A helical minibinder against ribosomal RNA large subunit methyltransferase H

This site asks a binder to handle three kinds of chemistry at once: a helix lined with positive charges, an exposed strand edge bearing glutamates, and a loop that mixes polar and hydrophobic side chains. Charged and polar groups are already well served by water, so a binder must offer them well-placed partners to repay the cost of burial. The target is ribosomal RNA large subunit methyltransferase H from Candidatus Cloacimonadota, and the binder has 90 residues. All structures and outcomes here come from computation, and none has been measured.

Target sequence: MNLKILQIGKTREKWIQQGIQMYLTRLEPYLKIEVEEIPSVSILNVDSQAVVKAKEASKCLKRINSDDYVILLDEQGEEQTSLEFANFLAGLSGKKKIVFVIGGTYGTHQSIKEQADYSLKLSAMTFTHEMAKLILLEQLYRAEMINHKRPYHY

Starting binder: GNAQIRAEIARLEAEQVKGERLIARFRRKIRRFRRQLAGVRGGSWGDDVERRKLNYRISDAQDDIASLRLSLVLVREKKADYERQLAANA

The two are predicted to dock like this:
């Protein structure tokens, strides 16, 4: 299974980068994962929040093919337990590529929401985008352990 | 009044300076990314990923420059309008 994680913004904290790398290493036997950070749009003060979101969406959409399965991380998305998430991912095994999108400071533009095949809510609580990426990778690892019947999730 | 018009002209002049600095910054980024791209010479999956990422970043910076140029046209037109208002009030 090929996965791509698109994040608007950068991971600045070194300990978070180390955690991300640890889970990417652990996931290597199971998943081929590409991680790409899309820099925040640098704009004049006259640009509205809506314009910034549209520019961020344009950059994201360049990186998404029409046959990709797109999962948007969205606070208004659907919740899943870890078991449900593992089953959900197993059901996607026939897809060529899965793309997770983590939005920027202003949230996500409607065009990304319309492109998404599924919207996932990690928590009712709000996380920074870099924490959301780390949590997503841990949940992907947990899902792989569940689906391969290895001890990790009890 | 004229004081408000002069304040808007000053604000627009600051936006012009900011826009030109941003265009210069994006041009430097494009040069840096092109050098990095030329340095990726392998054929591995990781090399292909890196080339793709660099090409996307170059394309992004080019689009940002184009967008800034359009914004600067609007800023200059708006400034010229205020300058005409000051002249008409003289």
């Amino acid at each position: 299974m090929n996965l791509k994680i698109l994040q608007i913004g950068k991971t600045r904290e070194k300990w978070i980068q180390q955690g991300i790398q640890m889970y990417l290493t652990r996931l290597e036997p199971y998943l081929k994962i590409e991680v790409e950070e899309i820099p925040s749009v640098s704009i004049l003060n006259v640009d509205s929040q809506a314009v910034v979101k549209a520019k961020e969406a344009s950059k994201c959409l360049k990186r998404i093919n029409s046959d990709d399965y797109v999962i948007l991380l969205d606070e208004q998305g659907e919740e899943q337990t870890s078991l449900e998430f593992a089953n959900f991912l197993a059901g996607l095994s026939g897809k060529k590529k899965i793309v997770f999108v983590i939005g920027g400071t202003y949230g996500t533009h409607q065009s990304i929401k319309e492109q998404a095949d599924y919207s996932l809510k990690l928590s009712a609580m709000t996380f920074t985008h870099e924490m959301a990426k780390l949590i997503l990778l841990e949940q992907l690892y947990r899902a792989e352990m569940i689906n391969h019947k290895r001890p990790y999730h009890y | 009044g004229n004081a408000q018009i002069r304040a808007e002209i000053a604000r627009l002049e600051a936006e012009q300076v900011k826009g030109e600095r941003l265009i210069a910054r994006f041009r430097r980024k494009i040069r840096r990314f092109r050098r990095q791209l030329a340095g990726v010479r392998g054929g591995s999956w990781g090399d292909d990923v890196e080339r793709r990422k660099l090409n996307y970043r170059i394309s992004d910076a080019q689009d940002d420059i184009a967008s800034l140029r359009l914004s600067l046209v609007l800023v200059r037109e708006k400034k010229a309008d205020y300058e005409r208002q000051l002249a008409a009030n003289a």

The binder's second helix makes most of the starting contacts. Its Trp45, Val49, Arg52 and Lys53 lie along the target strand, while Tyr56, Ser59, Asp60, Asp63, Asp64 and Ser67 face the basic helix. The target loop meets Leu68 and, from the first helix, Glu15 and Lys18. Each mutant is made from the incumbent, the best design so far, and compared with it.

K53Y+D64Q is expected to reduce affinity sharply. In the incumbent, Lys53 hydrogen-bonds to the backbone of target Val35 and rests against Glu36, while Asp64 forms a salt bridge with target Lys59. The mutant cannot be placed reliably on the target. A bulky ring at the strand edge or the missing charge could be responsible.

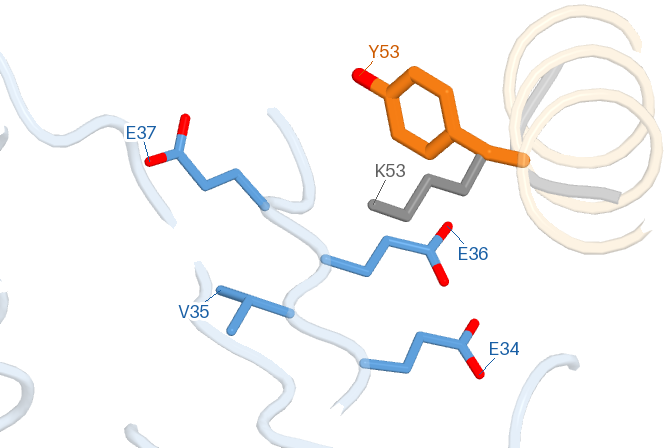
K53Y near target Glu34, Val35, Glu36 and Glu37, with the mutant laid onto the earlier pose, the old side chain gray, the new one orange and target residues blue. Only one of the repeated predictions is pictured each time, with dashes for its possible hydrogen bonds; the text follows the consensus of the predictions, so the two can differ.

E15A+W45K also scores far below the incumbent and yields no trustworthy pose. Glu15 hydrogen-bonds to target Asn45, including its backbone, which alanine's methyl group cannot do. Trp45 covers target Lys32 and Glu34, and lysine would replace that broad ring with a flexible chain carrying the same charge as Lys32.

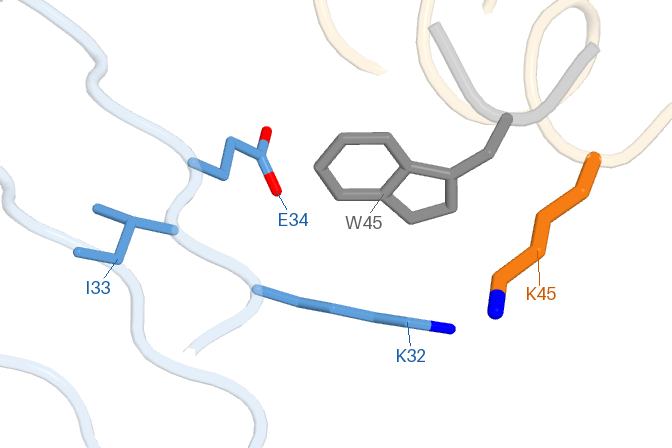
W45K beside target Lys32, Ile33 and Glu34.

E15P+R25A leaves predicted affinity about unchanged. Pro15 gives up the contacts with target Asn45, binder Ser67 loses its hydrogen bond to target Lys55, and position 25 has no lasting contact either way. Since the Glu15 bonds appear dispensable here, suspicion for the previous result shifts toward the loss of Trp45.

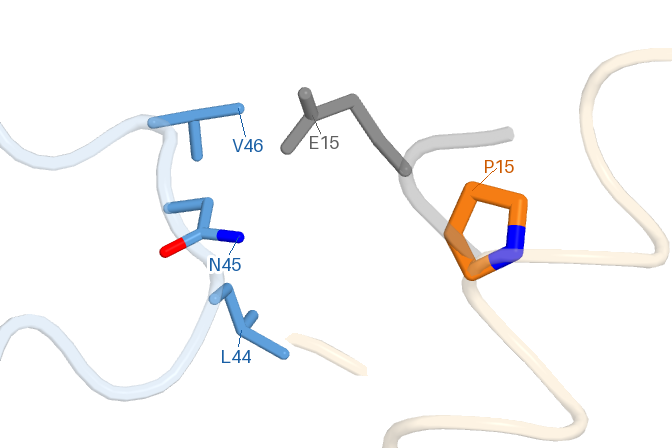
E15P beside target Leu44, Asn45 and Val46.

R25E scores level with the incumbent. Neither side chain engages the target steadily, which probably explains why even a charge reversal passes unnoticed.

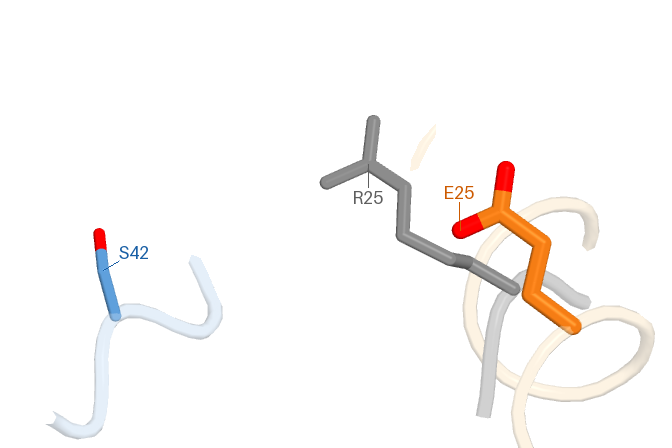
R25E with target Ser42.

S59Y+S67N is expected to reduce affinity. The binder's Ser59 and Ser67 hydrogen-bond to target Lys62 and Lys55, respectively, and with both replaced the docking becomes uncertain. Larger side chains may fit poorly against this helix, though the two edits cannot be judged separately.

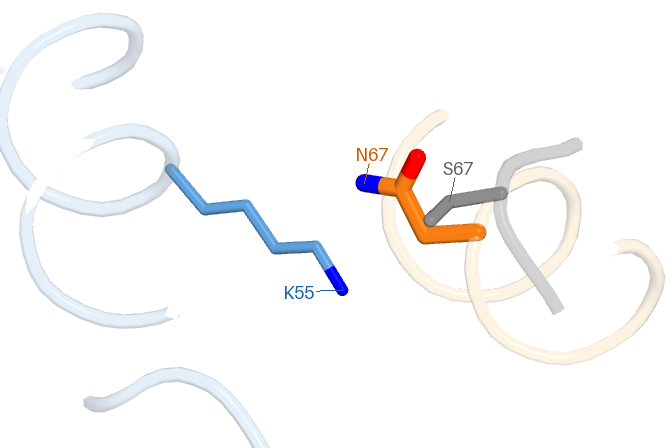
S67N beside target Lys55.

E15K+W45R scores below the incumbent, again without a dependable pose. It changes the same partners of the target loop and strand as E15A+W45K. Arginine has a flat end but is a poor substitute for an indole, and it brings positive charge toward target Lys32. Trp45 again looks important, although Lys15 may share the blame.

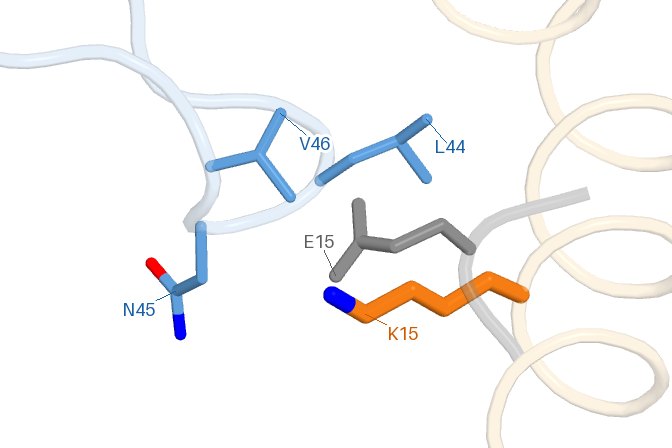
E15K beside target Leu44, Asn45 and Val46.

With D63Q+S71W, predicted affinity hardly moves. Gln63 exchanges a salt bridge to target Lys62 for hydrogen bonds to Ser58 and Lys62. Trp71 settles against target Leu44, which the serine only grazed. Elsewhere, a bond from binder Glu15 to Asn45, the packing of Lys18 on Leu44 and the bond from Ser67 to Lys55 disappear, so gains and losses may cancel.

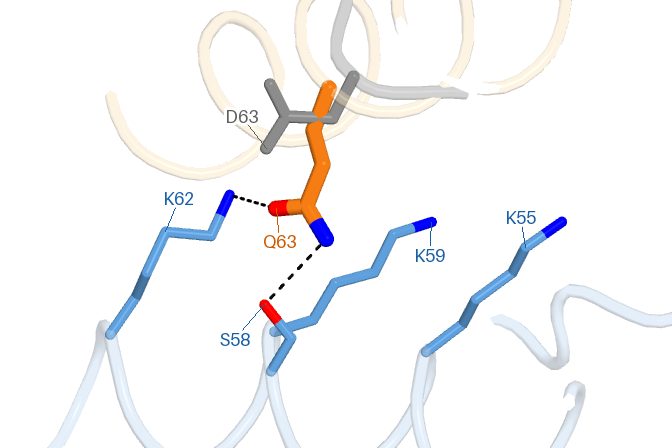
D63Q among target Lys55, Ser58, Lys59 and Lys62.

K53R scores about the same as the incumbent. Arginine keeps the hydrogen bond to the backbone of target Val35 but loses the packing on Glu36, while binder Ser71 picks up a bond to target Asp47. One long cation seems to serve about as well as the other.

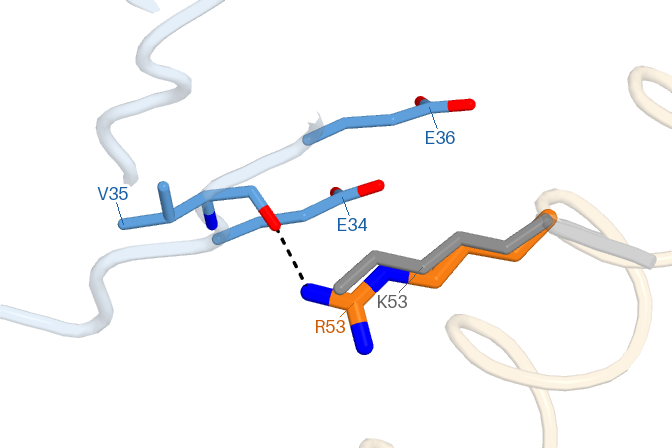
K53R beside target Glu34, Val35 and Glu36.

R11F+L74A is expected to enhance affinity, and it becomes the incumbent. Arg11 had no persistent partner, whereas Phe11 packs against target Asn45 and Val46. Nearby, binder Glu15 now also lies against Val46 and hydrogen-bonds to its backbone. An aromatic ring is a plausible cover for this exposed valine. Position 74 stays out of contact, so Phe11 is the likelier cause, but an indirect effect of Ala74 remains possible.

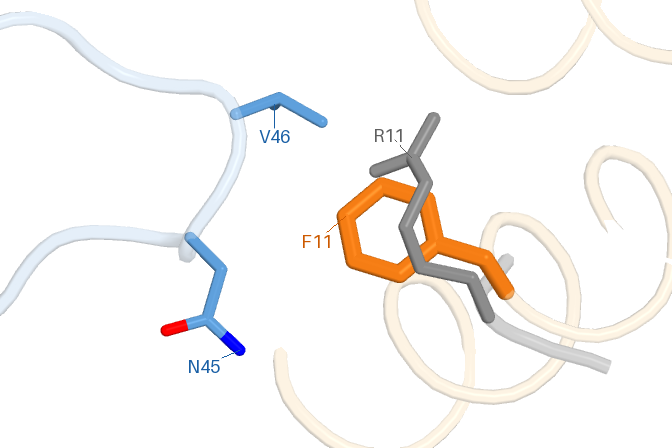
R11F beside target Asn45 and Val46.

D60R, made on this new background, scores below the incumbent. Asp60 packs against target Lys59 and forms salt bridges with both Lys62 and Arg63. Arginine would put a positive charge into that cluster, and the binder is modelled in a different pose, with Arg60 pairing with target Asp74 and contacting Gln76. Repulsion from the original site is a reasonable explanation.

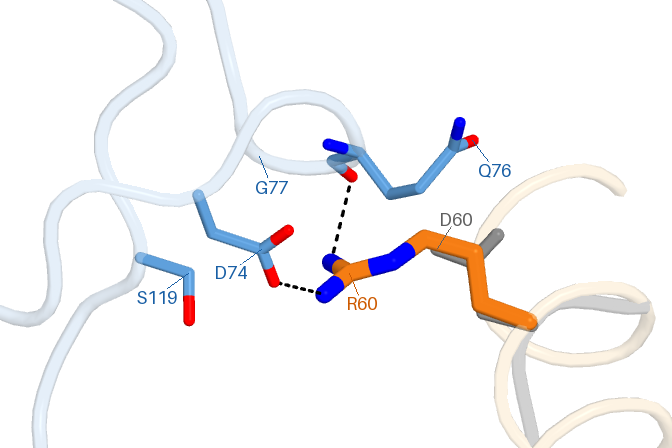
D60R with target Asp74, Gln76, Gly77 and Ser119, the old binder laid onto the new pose.

K53Q scores above the incumbent and is carried forward. Gln53 retains the bond to the backbone of target Val35 and the packing on Glu36, and adds a hydrogen bond to Glu34. Binder Lys18 also gains a bond to target Asn45. Despite the neighbouring glutamates, Lys53 formed no salt bridge, so a shorter, neutral amide that can both donate and accept hydrogen bonds seems a better match for the strand edge.

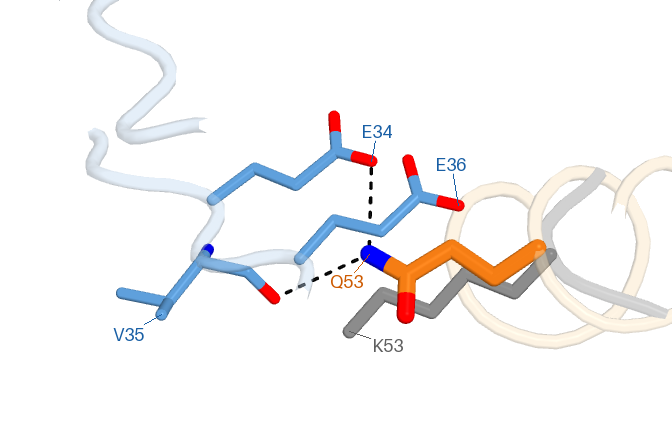
K53Q beside target Glu34, Val35 and Glu36.

Q53R is expected to reduce affinity. Arg53 still leans on target Glu36, but the hydrogen bonds to Glu34 and Val35 are gone. This agrees with the earlier comparisons, in which arginine only matched lysine and glutamine surpassed lysine. Geometry appears to matter more here than opposite charge.

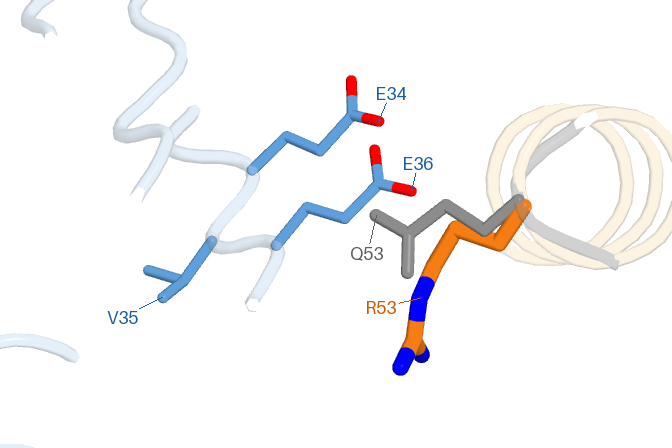
Q53R beside target Glu34, Val35 and Glu36.

K29A makes no appreciable difference to predicted affinity. Neither lysine nor alanine at this position on the binder's first helix holds a contact with the target, so there is little to lose or gain.

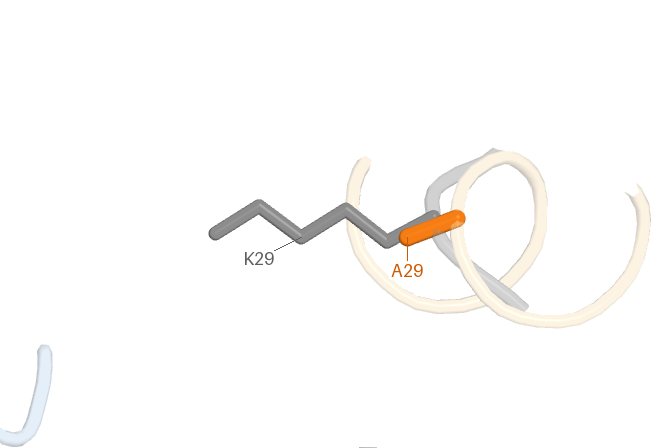
K29A, with no target residue close enough to be drawn.

F26N+N55R is expected to enhance affinity and takes over as incumbent. Phe26 only brushed target Ser42, whereas Asn26 hydrogen-bonds to it. Binder Asp64 now also packs against Ser42 and bonds to both its side chain and backbone, while Lys18 loses its bond to the backbone of target Ile43 and Leu22 loses its packing on Ser42. Replacing the ring with a small amide may let polar groups gather around the serine. Position 55 makes no steady contact before or after, though a contribution from Arg55 cannot be excluded.

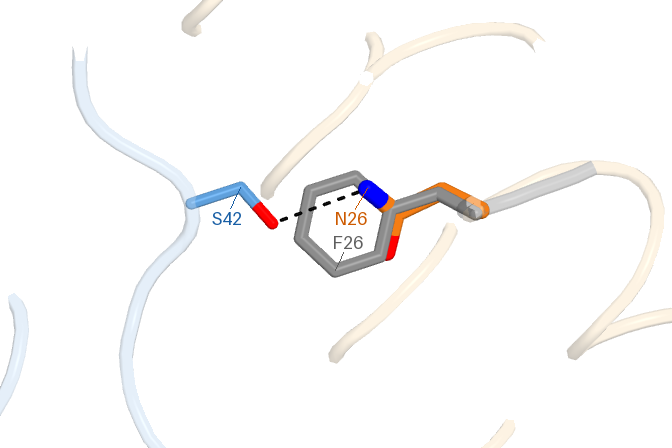
F26N beside target Ser42.

D60E scores far below the incumbent. Glu60 keeps the packing on target Lys59 and the salt bridge to Arg63 but loses the bridge to Lys62. The binder's Tyr56 and Ser59 lose their contacts with Lys62 as well. The charge is unchanged, so one extra methylene apparently suffices to disturb the whole arrangement around that lysine.

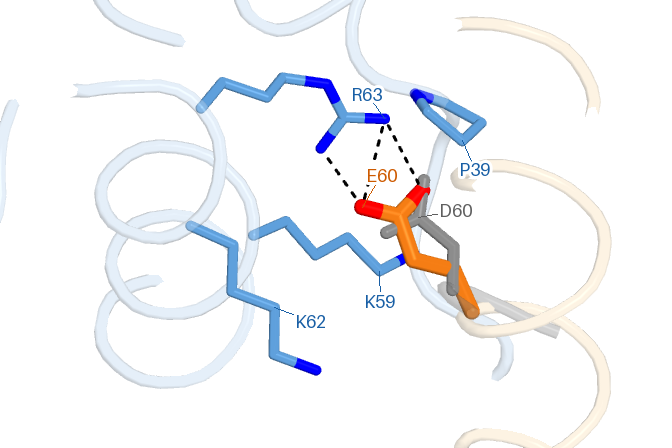
D60E among target Pro39, Lys59, Lys62 and Arg63.

The best design overall carries R11F+F26N+K53Q+N55R+L74A. It scores far above the starting binder, and its interface is predicted with confidence.

Final binder: GNAQIRAEIAFLEAEQVKGERLIARNRRKIRRFRRQLAGVRGGSWGDDVERRQLRYRISDAQDDIASLRLSLVAVREKKADYERQLAANA

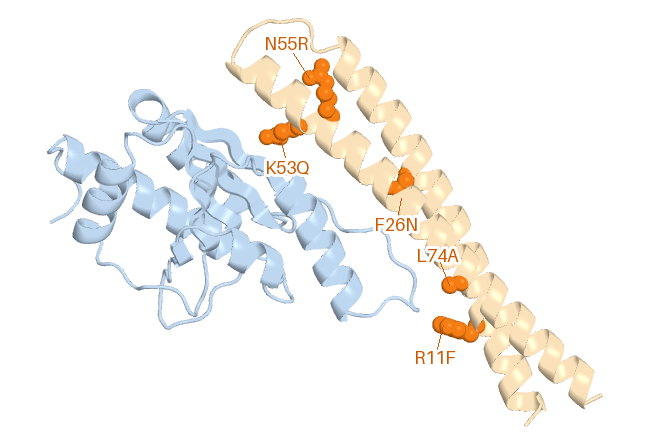
The final complex, with the target pale blue, the binder pale orange and side chains that differ from the start as orange spheres.

Against the target's basic helix, the predictions favor short acidic and polar side chains. The clearest preference is for aspartate at binder position 60, bridging target Lys62 and Arg63; both charge reversal and lengthening to glutamate are best avoided. Binder Tyr56, Ser59, Asp63, Asp64 and Ser67 complete this face. Position 63 appears to tolerate glutamine, at least alongside Trp71, while enlarging both serines together is disfavored.

Along the target strand, the predictions favor glutamine over lysine or arginine at binder position 53, where it bonds to Glu34 and the backbone of Val35. They also support keeping the broad ring of Trp45 over target Lys32 to Glu34 in preference to a cation, although that position was only changed together with position 15.

At the target loop, the favored pattern is an aromatic at binder position 11 against Asn45 and Val46, and a small amide at 26 that joins Asp64 around Ser42, with both preferences inferred from paired edits. Binder Lys18 and Leu68 cover target Leu44. Glu15 makes several contacts but seems replaceable in the starting design, and binder positions 25 and 29 show no preference among the residues tried.